HlyU is a bacterial transcriptional activator. The site considered here, engaged by an antibody Fv, comprises a largely helical stretch near its C-terminus and the adjoining loops. All structures and outcomes described are predictions from a model, untested by experiment.

The target sequence is: MIGRLLGRIFGPRGPRTVVGEEVVYGRYRITPTPFEQEGRWITAGVIVLETEEGRREHRFVRADSHLTAEDALEFSVIKAKQIIDQMGEHLFDLPS

The starting design is: VH: QVQLVQSGAEVKKPGASVKVSCKASGYTFTDYLIHWVRQAPGQGLEWMGWINPGFGYTNYAQKFQGRVTMTRDTSISTAYMELSRLRSDDTAVYYCARVSENAGDYDNDALAYWGQGTLVTVSS VL: DIQMTQSPSSLSASVGDRVTITCRASQSIGLSLNWYQQKPGKAPKLLIYAASNLQSGVPSRFSGSGSGTDFTLTISSLQPEDFATYYCQQSVLLPATFGQGTKVEIK

Structure prediction before any mutation:
């Protein structure tokens, strides 16, 4: 999991990643970062919360994939909102 | 092994409420969402919402917002779904369900484990 | 909401037949489609998740394919225990919507 975006097993130049516009959702900030794998775009992103104790960050990769980067960007935001709804601040305890 | 065991069938009058229970065993109850899905006689499956039993967070389908309440008692590993202001078209089998354990590095939203269902009949 | 349309609504088949059931989403759902089997009086049983992955304990005669909006469940050689109703479900957006079902009956 940890190496999927940084030290990745994808081809010689690593996966193509698209970084979308940041979306504000309640107290959270979502940056969609889908990436291409085997001709598909995998939903992924970063969820950030600024707290009195500092900045908290969670990176996620979901099971769903899409034919276009545009769809994956949209659904990466949707999936991030679902994680926030399910876990609240406890989402930062999830493995990345 | 994972089991979800639901409370027995109920007969209700229009305007009443029903509370269906779902007792979980064979896994750590607080680690997985519990989804509620219903099926009217001769009809398909309709998603109602989920509860996070660890923290009590919920999400309800808009159709049921204001009438449904999902709760849990972690001391007995039991989830509850209460539907109020019942109508005849609320007659259905109500299921609780849980997602599968994992899909490697991905979340898996498919409902792998189901309770046996609870028939709720609403009639005058 | 994403509408899921299954076809056919019912079919008749014999033991040993190859059966195909289709499911179409009203918008792209990528690979986030699940298939369930339901027998009368029983809860649904998960068969396929993420379009093509076979759930543990499900016989290999079941397979799934498709992406985007068009998906297919295939039973390569129908067995007596496969007479049931089959549902697709998208799991990318809430509410997680199901298809209307396809009843597979004995010919």
């Amino acid at each position: 999991m940890i190496g999927r975006l940084l030290g990745r097993i994808f081809g010689p130049r690593g996966p193509r990643t698209v970084v979308g516009e940041e979306v504000v959702y309640g107290r959270y900030r979502i940056t969609p970062t889908p990436f291409e794998q085997e001709g598909r775009w995998i939903t992924a992103g970063v969820i950030v919360l600024e707290t009195e104790e500092g900045r908290r960050e969670h990176r996620f990769v979901r099971a769903d994939s899409h034919l276009t980067a545009e769809d994956a960007l949209e659904f990466s935001v949707i999936k991030a909102k679902q994680i926030i709804d399910q876990m609240g601040e406890h989402l930062f305890d999830l493995p990345s | 092994q994972v089991q979800l065991v639901q409370s027995g069938a109920e007969v209700k009058k229009p305007g009443a409420s029903v509370k269906v229970s779902c007792k979980a065993s064979g896994y750590t109850f607080t680690d997985y969402l519990i989804h509620w899905v219903r099926q009217a006689p001769g009809q398909g499956l309709e998603w109602m919402g989920w509860i996070n039993p660890g923290f009590g967070y919920t999400n309800y389908a808009q159709k049921f917002q204001g009438r449904v309440t999902m709760t849990r008692d972690t001391s007995i590993s039991t989830a509850y779904m209460e539907l109020s202001r019942l109508r005849s078209d609320d007659t259905a089998v109500y299921y609780c369900a849980r997602v599968s354990e994992n899909a490697g590095d991905y979340d898996n939203d498919a409902l792998a484990y189901w309770g046996q269902g609870t028939l709720v009949t609403v009639s005058s | 909401d994403i509408q899921m349309t299954q076809s056919p609504s019912s079919l008749s088949a014999s033991v040993g037949d190859r059966v195909t059931i289709t499911c179409r989403a009203s918008q792209s759902i990528g690979l986030s489609l699940n298939w369930y089997q339901q027998k009368p009086g029983k809860a649904p049983k998960l068969l396929i998740y993420a379009a093509s992955n076979l759930q543990s304990g499900v016989p290999s005669r079941f397979s799934g394919s498709g992406s985007g909006t068009d998906f297919t469940l295939t039973i390569s050689s129908l067995q007596p225990e496969d007479f049931a109703t089959y549902y697709c479900q998208q799991s990318v957006l809430l509410p997680a919507t199901f298809g209307q079902g396809t009843k597979v009956e004995i010919k």

Numbering runs sequentially along each chain. Antibody residues are marked VH or VL, and unmarked residues are the target's. Initially, VH Leu33, Trp50 and Asn52 gather around Gln86, CDR-H3 meets Arg62, and CDR-L3 rests on Phe75 and Ile78. Each mutant is built on and compared with the template, the best design so far.

The first mutant changes VH phenylalanine 55 to threonine and VH tyrosine 106 to phenylalanine. The modelled interface deteriorates. The original rings lie against His90 and against Val61 and Arg62, respectively. Threonine may be too short to reach His90, but the mutant cannot be placed reliably, so its contacts are unknown.

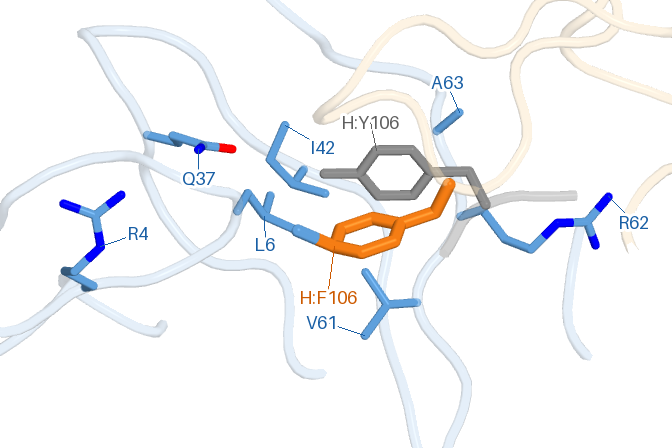
VH tyrosine 106 to phenylalanine near Val61, Arg62 and Ala63, with the old side chain gray, the new one orange and target residues blue. The close-ups each come from a single predicted structure, whose polar contacts are dashed; a bond that most other predictions lack is treated as absent in the text.

Changing VH alanine 103 to isoleucine, again with VH tyrosine 106 to phenylalanine, improves the modelled interface greatly. Where alanine makes no lasting contact, isoleucine meets Met87, a natural hydrophobic partner, while VH Phe106 lies against Arg62 and Ala63. The added nonpolar packing may outweigh the loss of the VH Asp109 salt bridge to Arg62 and of VL hydrogen bonds to Ser65 and Lys79. This mutant becomes the template.

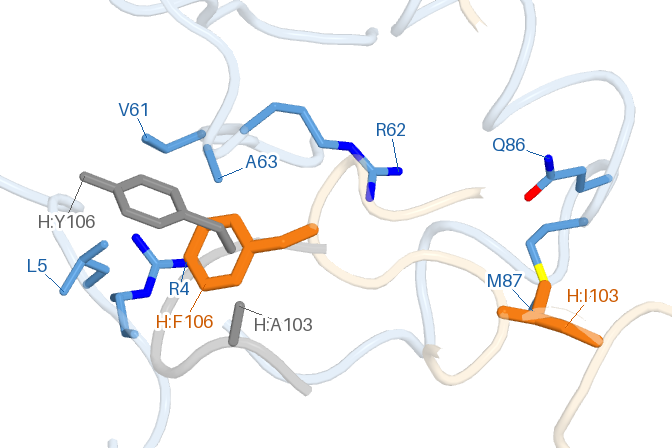
VH tyrosine 106 to phenylalanine and alanine 103 to isoleucine, with Arg62, Ala63 and Met87.

With VH phenylalanine 55 to leucine, VH glycine 104 to asparagine and VL isoleucine 29 to tyrosine, the modelled interface deteriorates. VH Leu55 still reaches Met87 and His90, but neighbouring VH Tyr57 loses His90. VH Asn104 trades glycine's backbone hydrogen bond to Arg62 for contact with Leu94, and VL position 29 still only grazes Phe75. Thinner packing around His90 is one possible cause.

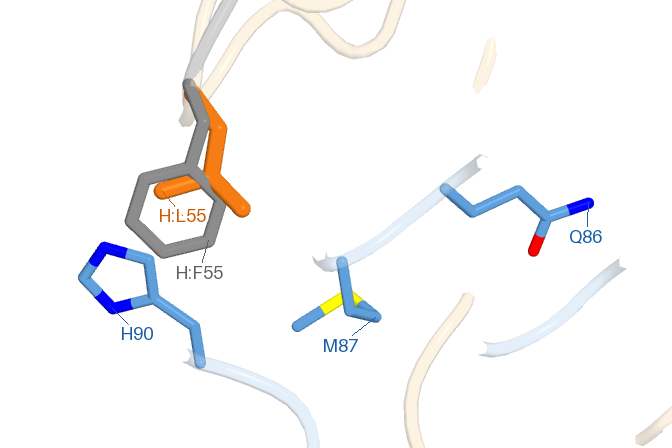
VH phenylalanine 55 to leucine beside Gln86, Met87 and His90.

The next mutant combines VH tyrosine 57 to asparagine, VH aspartate 109 to tyrosine and VL serine 28 to tryptophan. The modelled interface deteriorates sharply, and no dependable pose emerges. Of the three template residues, only VH Tyr57 makes substantial contact, covering Met87, Gly88 and His90, so losing its ring is a plausible explanation.

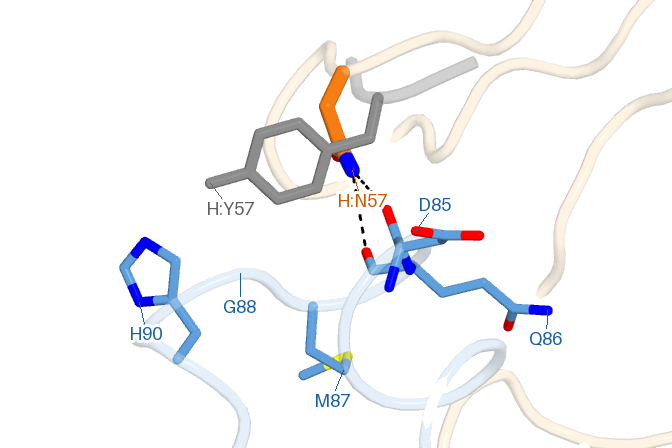
VH tyrosine 57 to asparagine near Met87, Gly88 and His90.

When VH phenylalanine 106 to lysine accompanies VL glycine 30 to phenylalanine and VL leucine 31 to histidine, the modelled interface improves. Glycine only skims His66 and Phe75, whereas VL Phe30 lies against both, plus Asp71, Glu74 and Ile78. VH Lys106 gives up close packing on Arg62 and Ala63, and VL His31 stays marginal. The new ring is thus the likeliest contributor, although it is not tested alone. All three changes pass into the template.

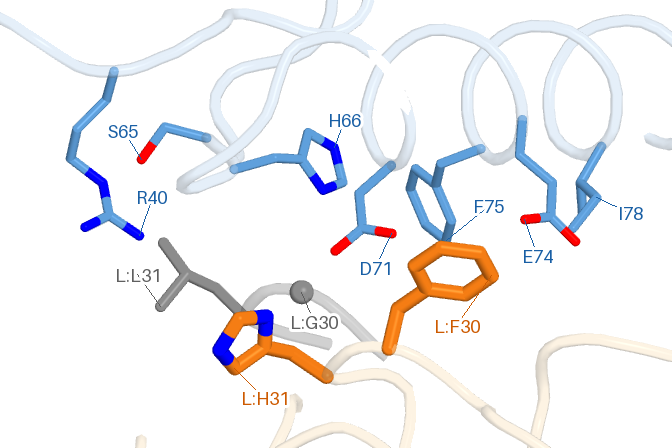
VL glycine 30 to phenylalanine and leucine 31 to histidine, with Ser65, His66, Phe75 and Ile78.

Three VH changes, phenylalanine 55 to histidine, tyrosine 57 to glutamate and aspartate 105 to glutamate, make the modelled interface deteriorate markedly. VH His55 keeps His90 but loses Met87, and VH Glu57 holds none of the tyrosine's contacts. VH Glu105 remains peripheral, while the VH Gly104 hydrogen bond to Arg62 disappears. Polar replacements appear ill suited to covering the methionine.

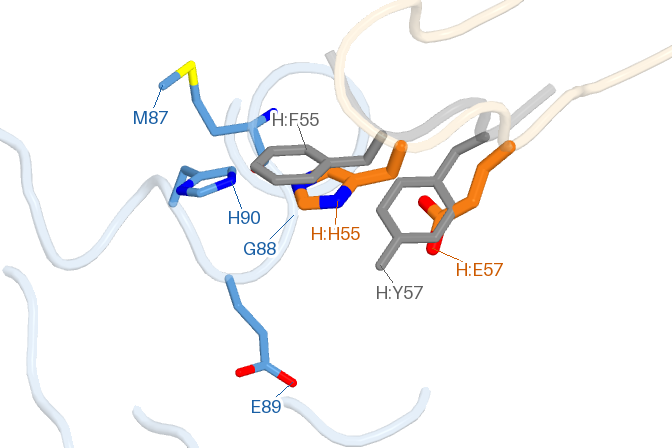
VH tyrosine 57 to glutamate and phenylalanine 55 to histidine near Met87 and His90, with the old binder superposed on the new pose.

VH phenylalanine 55 to tyrosine, VH glycine 104 to tyrosine and VL valine 92 to alanine leave the modelled interface about level. VH Tyr55 preserves the aromatic contact with Met87 and His90, and VH Tyr104 exchanges the Arg62 hydrogen bond for packing against Leu94. VL Ala92 loses Phe75 and Ile78 but keeps its backbone bond to Gln82, and VL Leu93 takes up Ile78, perhaps compensating. The template is retained.

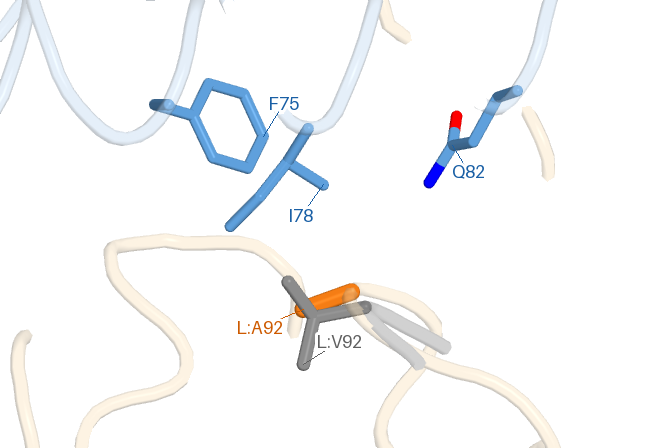
VL valine 92 to alanine beside Phe75, Ile78 and Gln82.

Pairing VH aspartate 109 to glutamine with VL alanine 96 to tryptophan makes no appreciable difference to the modelled interface. The glutamine brushes Lys79, as the aspartate does, and also Gln86. The tryptophan just reaches Gln82, where alanine has no stable contact. Such glancing contacts probably bury little surface.

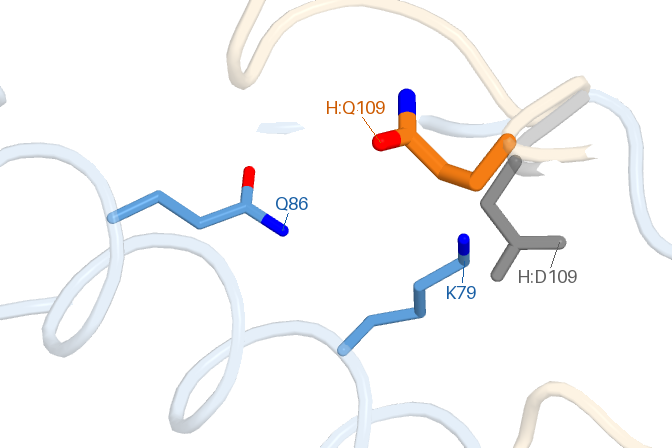
VH aspartate 109 to glutamine near Lys79 and Gln86.

For VH glycine 104 to arginine with VL valine 92 to tryptophan, the modelled interface deteriorates severely. The arginine reaches Leu94 and forfeits the Arg62 hydrogen bond, as tyrosine does without net harm, but it also brings positive charge near Arg62. The tryptophan keeps valine's contacts, yet VL Phe30 loses Ile78, which VL Leu93 picks up. Repulsion or crowding could be responsible, despite a new hydrogen bond from VL His31 to Asp64.

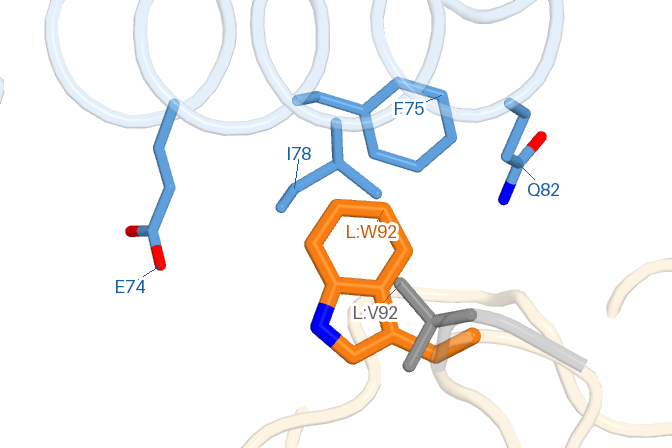
VL valine 92 to tryptophan among Glu74, Phe75, Ile78 and Gln82.

A mutant carrying VH glycine 104 to tyrosine and VH lysine 106 to phenylalanine leaves the modelled interface essentially unchanged. VH Tyr104 again swaps the Arg62 bond for Leu94, while VH Phe106 forms a backbone hydrogen bond to Lys79, which lysine only grazes. These gains and losses may cancel.

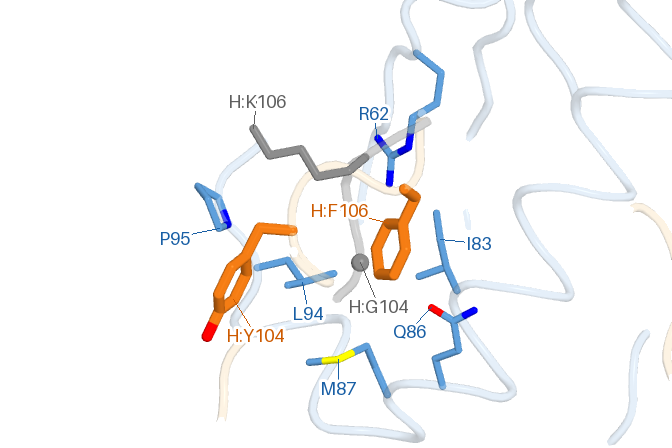
VH glycine 104 to tyrosine and lysine 106 to phenylalanine, with Arg62, Met87 and Leu94.

With VH serine 100 to leucine, VH lysine 106 to phenylalanine and VL valine 92 to alanine, the modelled interface holds steady. Neither residue at VH position 100 engages the target, and VH Phe106, like lysine, only skims Arg62. VL Leu93 again meets Ile78 as VL Ala92 withdraws. Lysine at VH position 106 therefore seems dispensable.

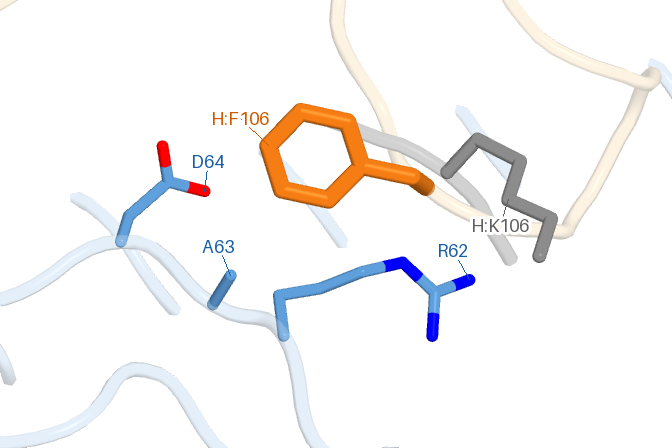
VH lysine 106 to phenylalanine near Arg62, Ala63 and Asp64.

Combining VH asparagine 59 to leucine, VH aspartate 107 to glutamate and VL phenylalanine 30 to threonine causes a large deterioration of the modelled interface. VH position 59 stays marginal at Asp85. VH Glu107 gains a salt bridge to Arg62 and moves its hydrogen bond from the Ala63 backbone to that of Asp64, whose like charge remains close. VL Thr30 keeps only a light touch on Phe75, suggesting that the salt bridge cannot repay the lost aromatic packing.

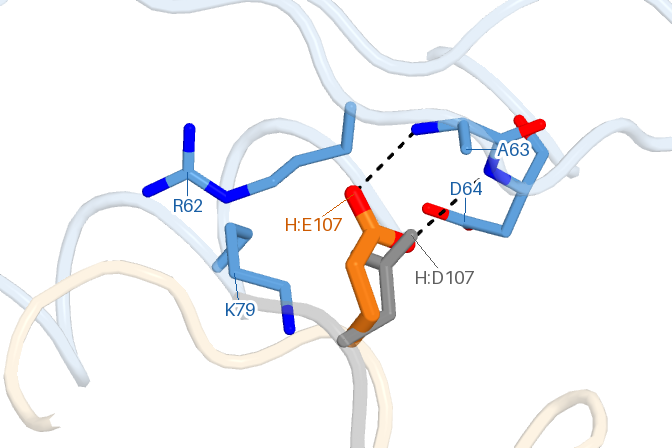
VH aspartate 107 to glutamate among Arg62, Ala63, Asp64 and Lys79.

After VH leucine 33 to glycine and VH aspartate 105 to alanine, the modelled interface deteriorates steeply. Glycine has no side chain to replace the leucine's packing against Gln86, and probably leaves a gap. VH position 105 is peripheral before and after, although losing its negative charge near Arg62 may also matter.

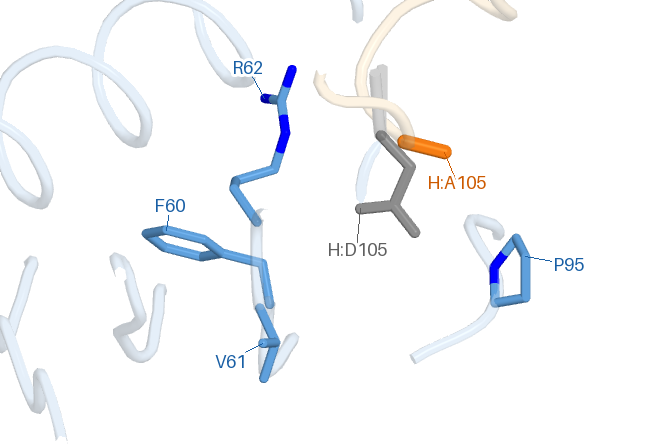
VH aspartate 105 to alanine near Val61, Arg62 and Pro95.

Another mutant joins VH phenylalanine 55 to leucine, VH aspartate 107 to asparagine and VL serine 32 to leucine. Its modelled interface deteriorates greatly. VH Asn107 abandons Arg62 and the Ala63 hydrogen bond for faint contacts with Lys79, Gln82 and Gln86. VH Leu55 keeps Met87 and His90, but VH Tyr57 loses Gly88 and His90. Closer packing of VL Leu32 against Phe75 apparently cannot offset these losses.

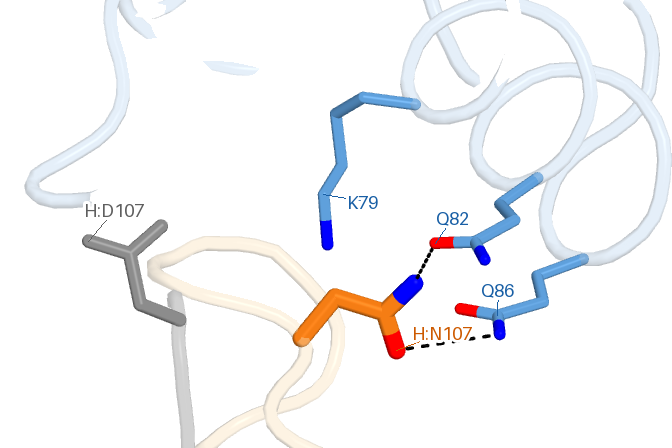
VH aspartate 107 to asparagine with Lys79, Gln82 and Gln86, the old binder superposed on the new pose.

With VH tyrosine 57 to glutamate, VH aspartate 105 to tryptophan and VL serine 91 to tyrosine, the modelled interface deteriorates heavily. The pose shifts, and VH Glu57 leaves Met87, Gly88 and His90, only brushing Asp85. VH Trp105 gains Val61 and VL Tyr91 a backbone bond to Gln82, but VH Ile103 loses Met87, and the hydrogen bonds to Arg62 and Ala63 vanish. The new contacts seem to come at the expense of established ones.

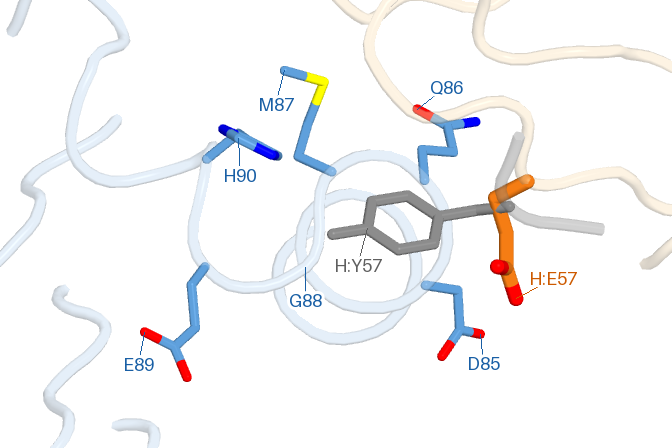
VH tyrosine 57 to glutamate near Asp85, Met87, Gly88 and His90.

The best design overall is the fifth mutant, carrying VH Ile103 and Lys106 with VL Phe30 and His31. Its interface is predicted with confidence and greatly improves on the start.

Its sequence is: VH: QVQLVQSGAEVKKPGASVKVSCKASGYTFTDYLIHWVRQAPGQGLEWMGWINPGFGYTNYAQKFQGRVTMTRDTSISTAYMELSRLRSDDTAVYYCARVSENIGDKDNDALAYWGQGTLVTVSS VL: DIQMTQSPSSLSASVGDRVTITCRASQSIFHSLNWYQQKPGKAPKLLIYAASNLQSGVPSRFSGSGSGTDFTLTISSLQPEDFATYYCQQSVLLPATFGQGTKVEIK

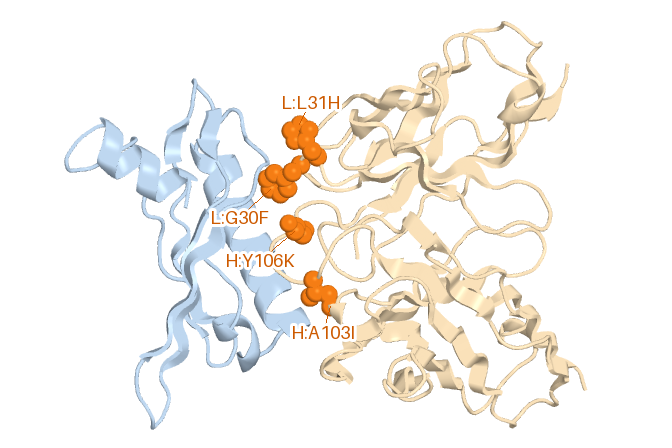
The final complex, with the target pale blue, the binder pale orange and side chains that differ from the start as orange spheres.

The predictions favor a binder that covers two patches with nonpolar side chains, though every inference rests on combined changes. Around Gln86, Met87 and His90, they favor phenylalanine or tyrosine at VH position 55, tyrosine at 57, and aliphatic bulk at 33 and 103, with VH Trp50 and Asn52 packing and hydrogen bonding at Gln86. Around Phe75 and Ile78, they favor an aromatic ring at VL position 30 and valine or alanine at VL position 92, whose backbone bonds to Gln82. Between these patches, VH Asp107 holds Arg62 and Ala63, while VH position 104 accepts glycine or tyrosine. The changes to avoid are those that strip the rings or VH Leu33, replace VH Asp107, or put arginine at VH position 104 together with tryptophan at VL position 92.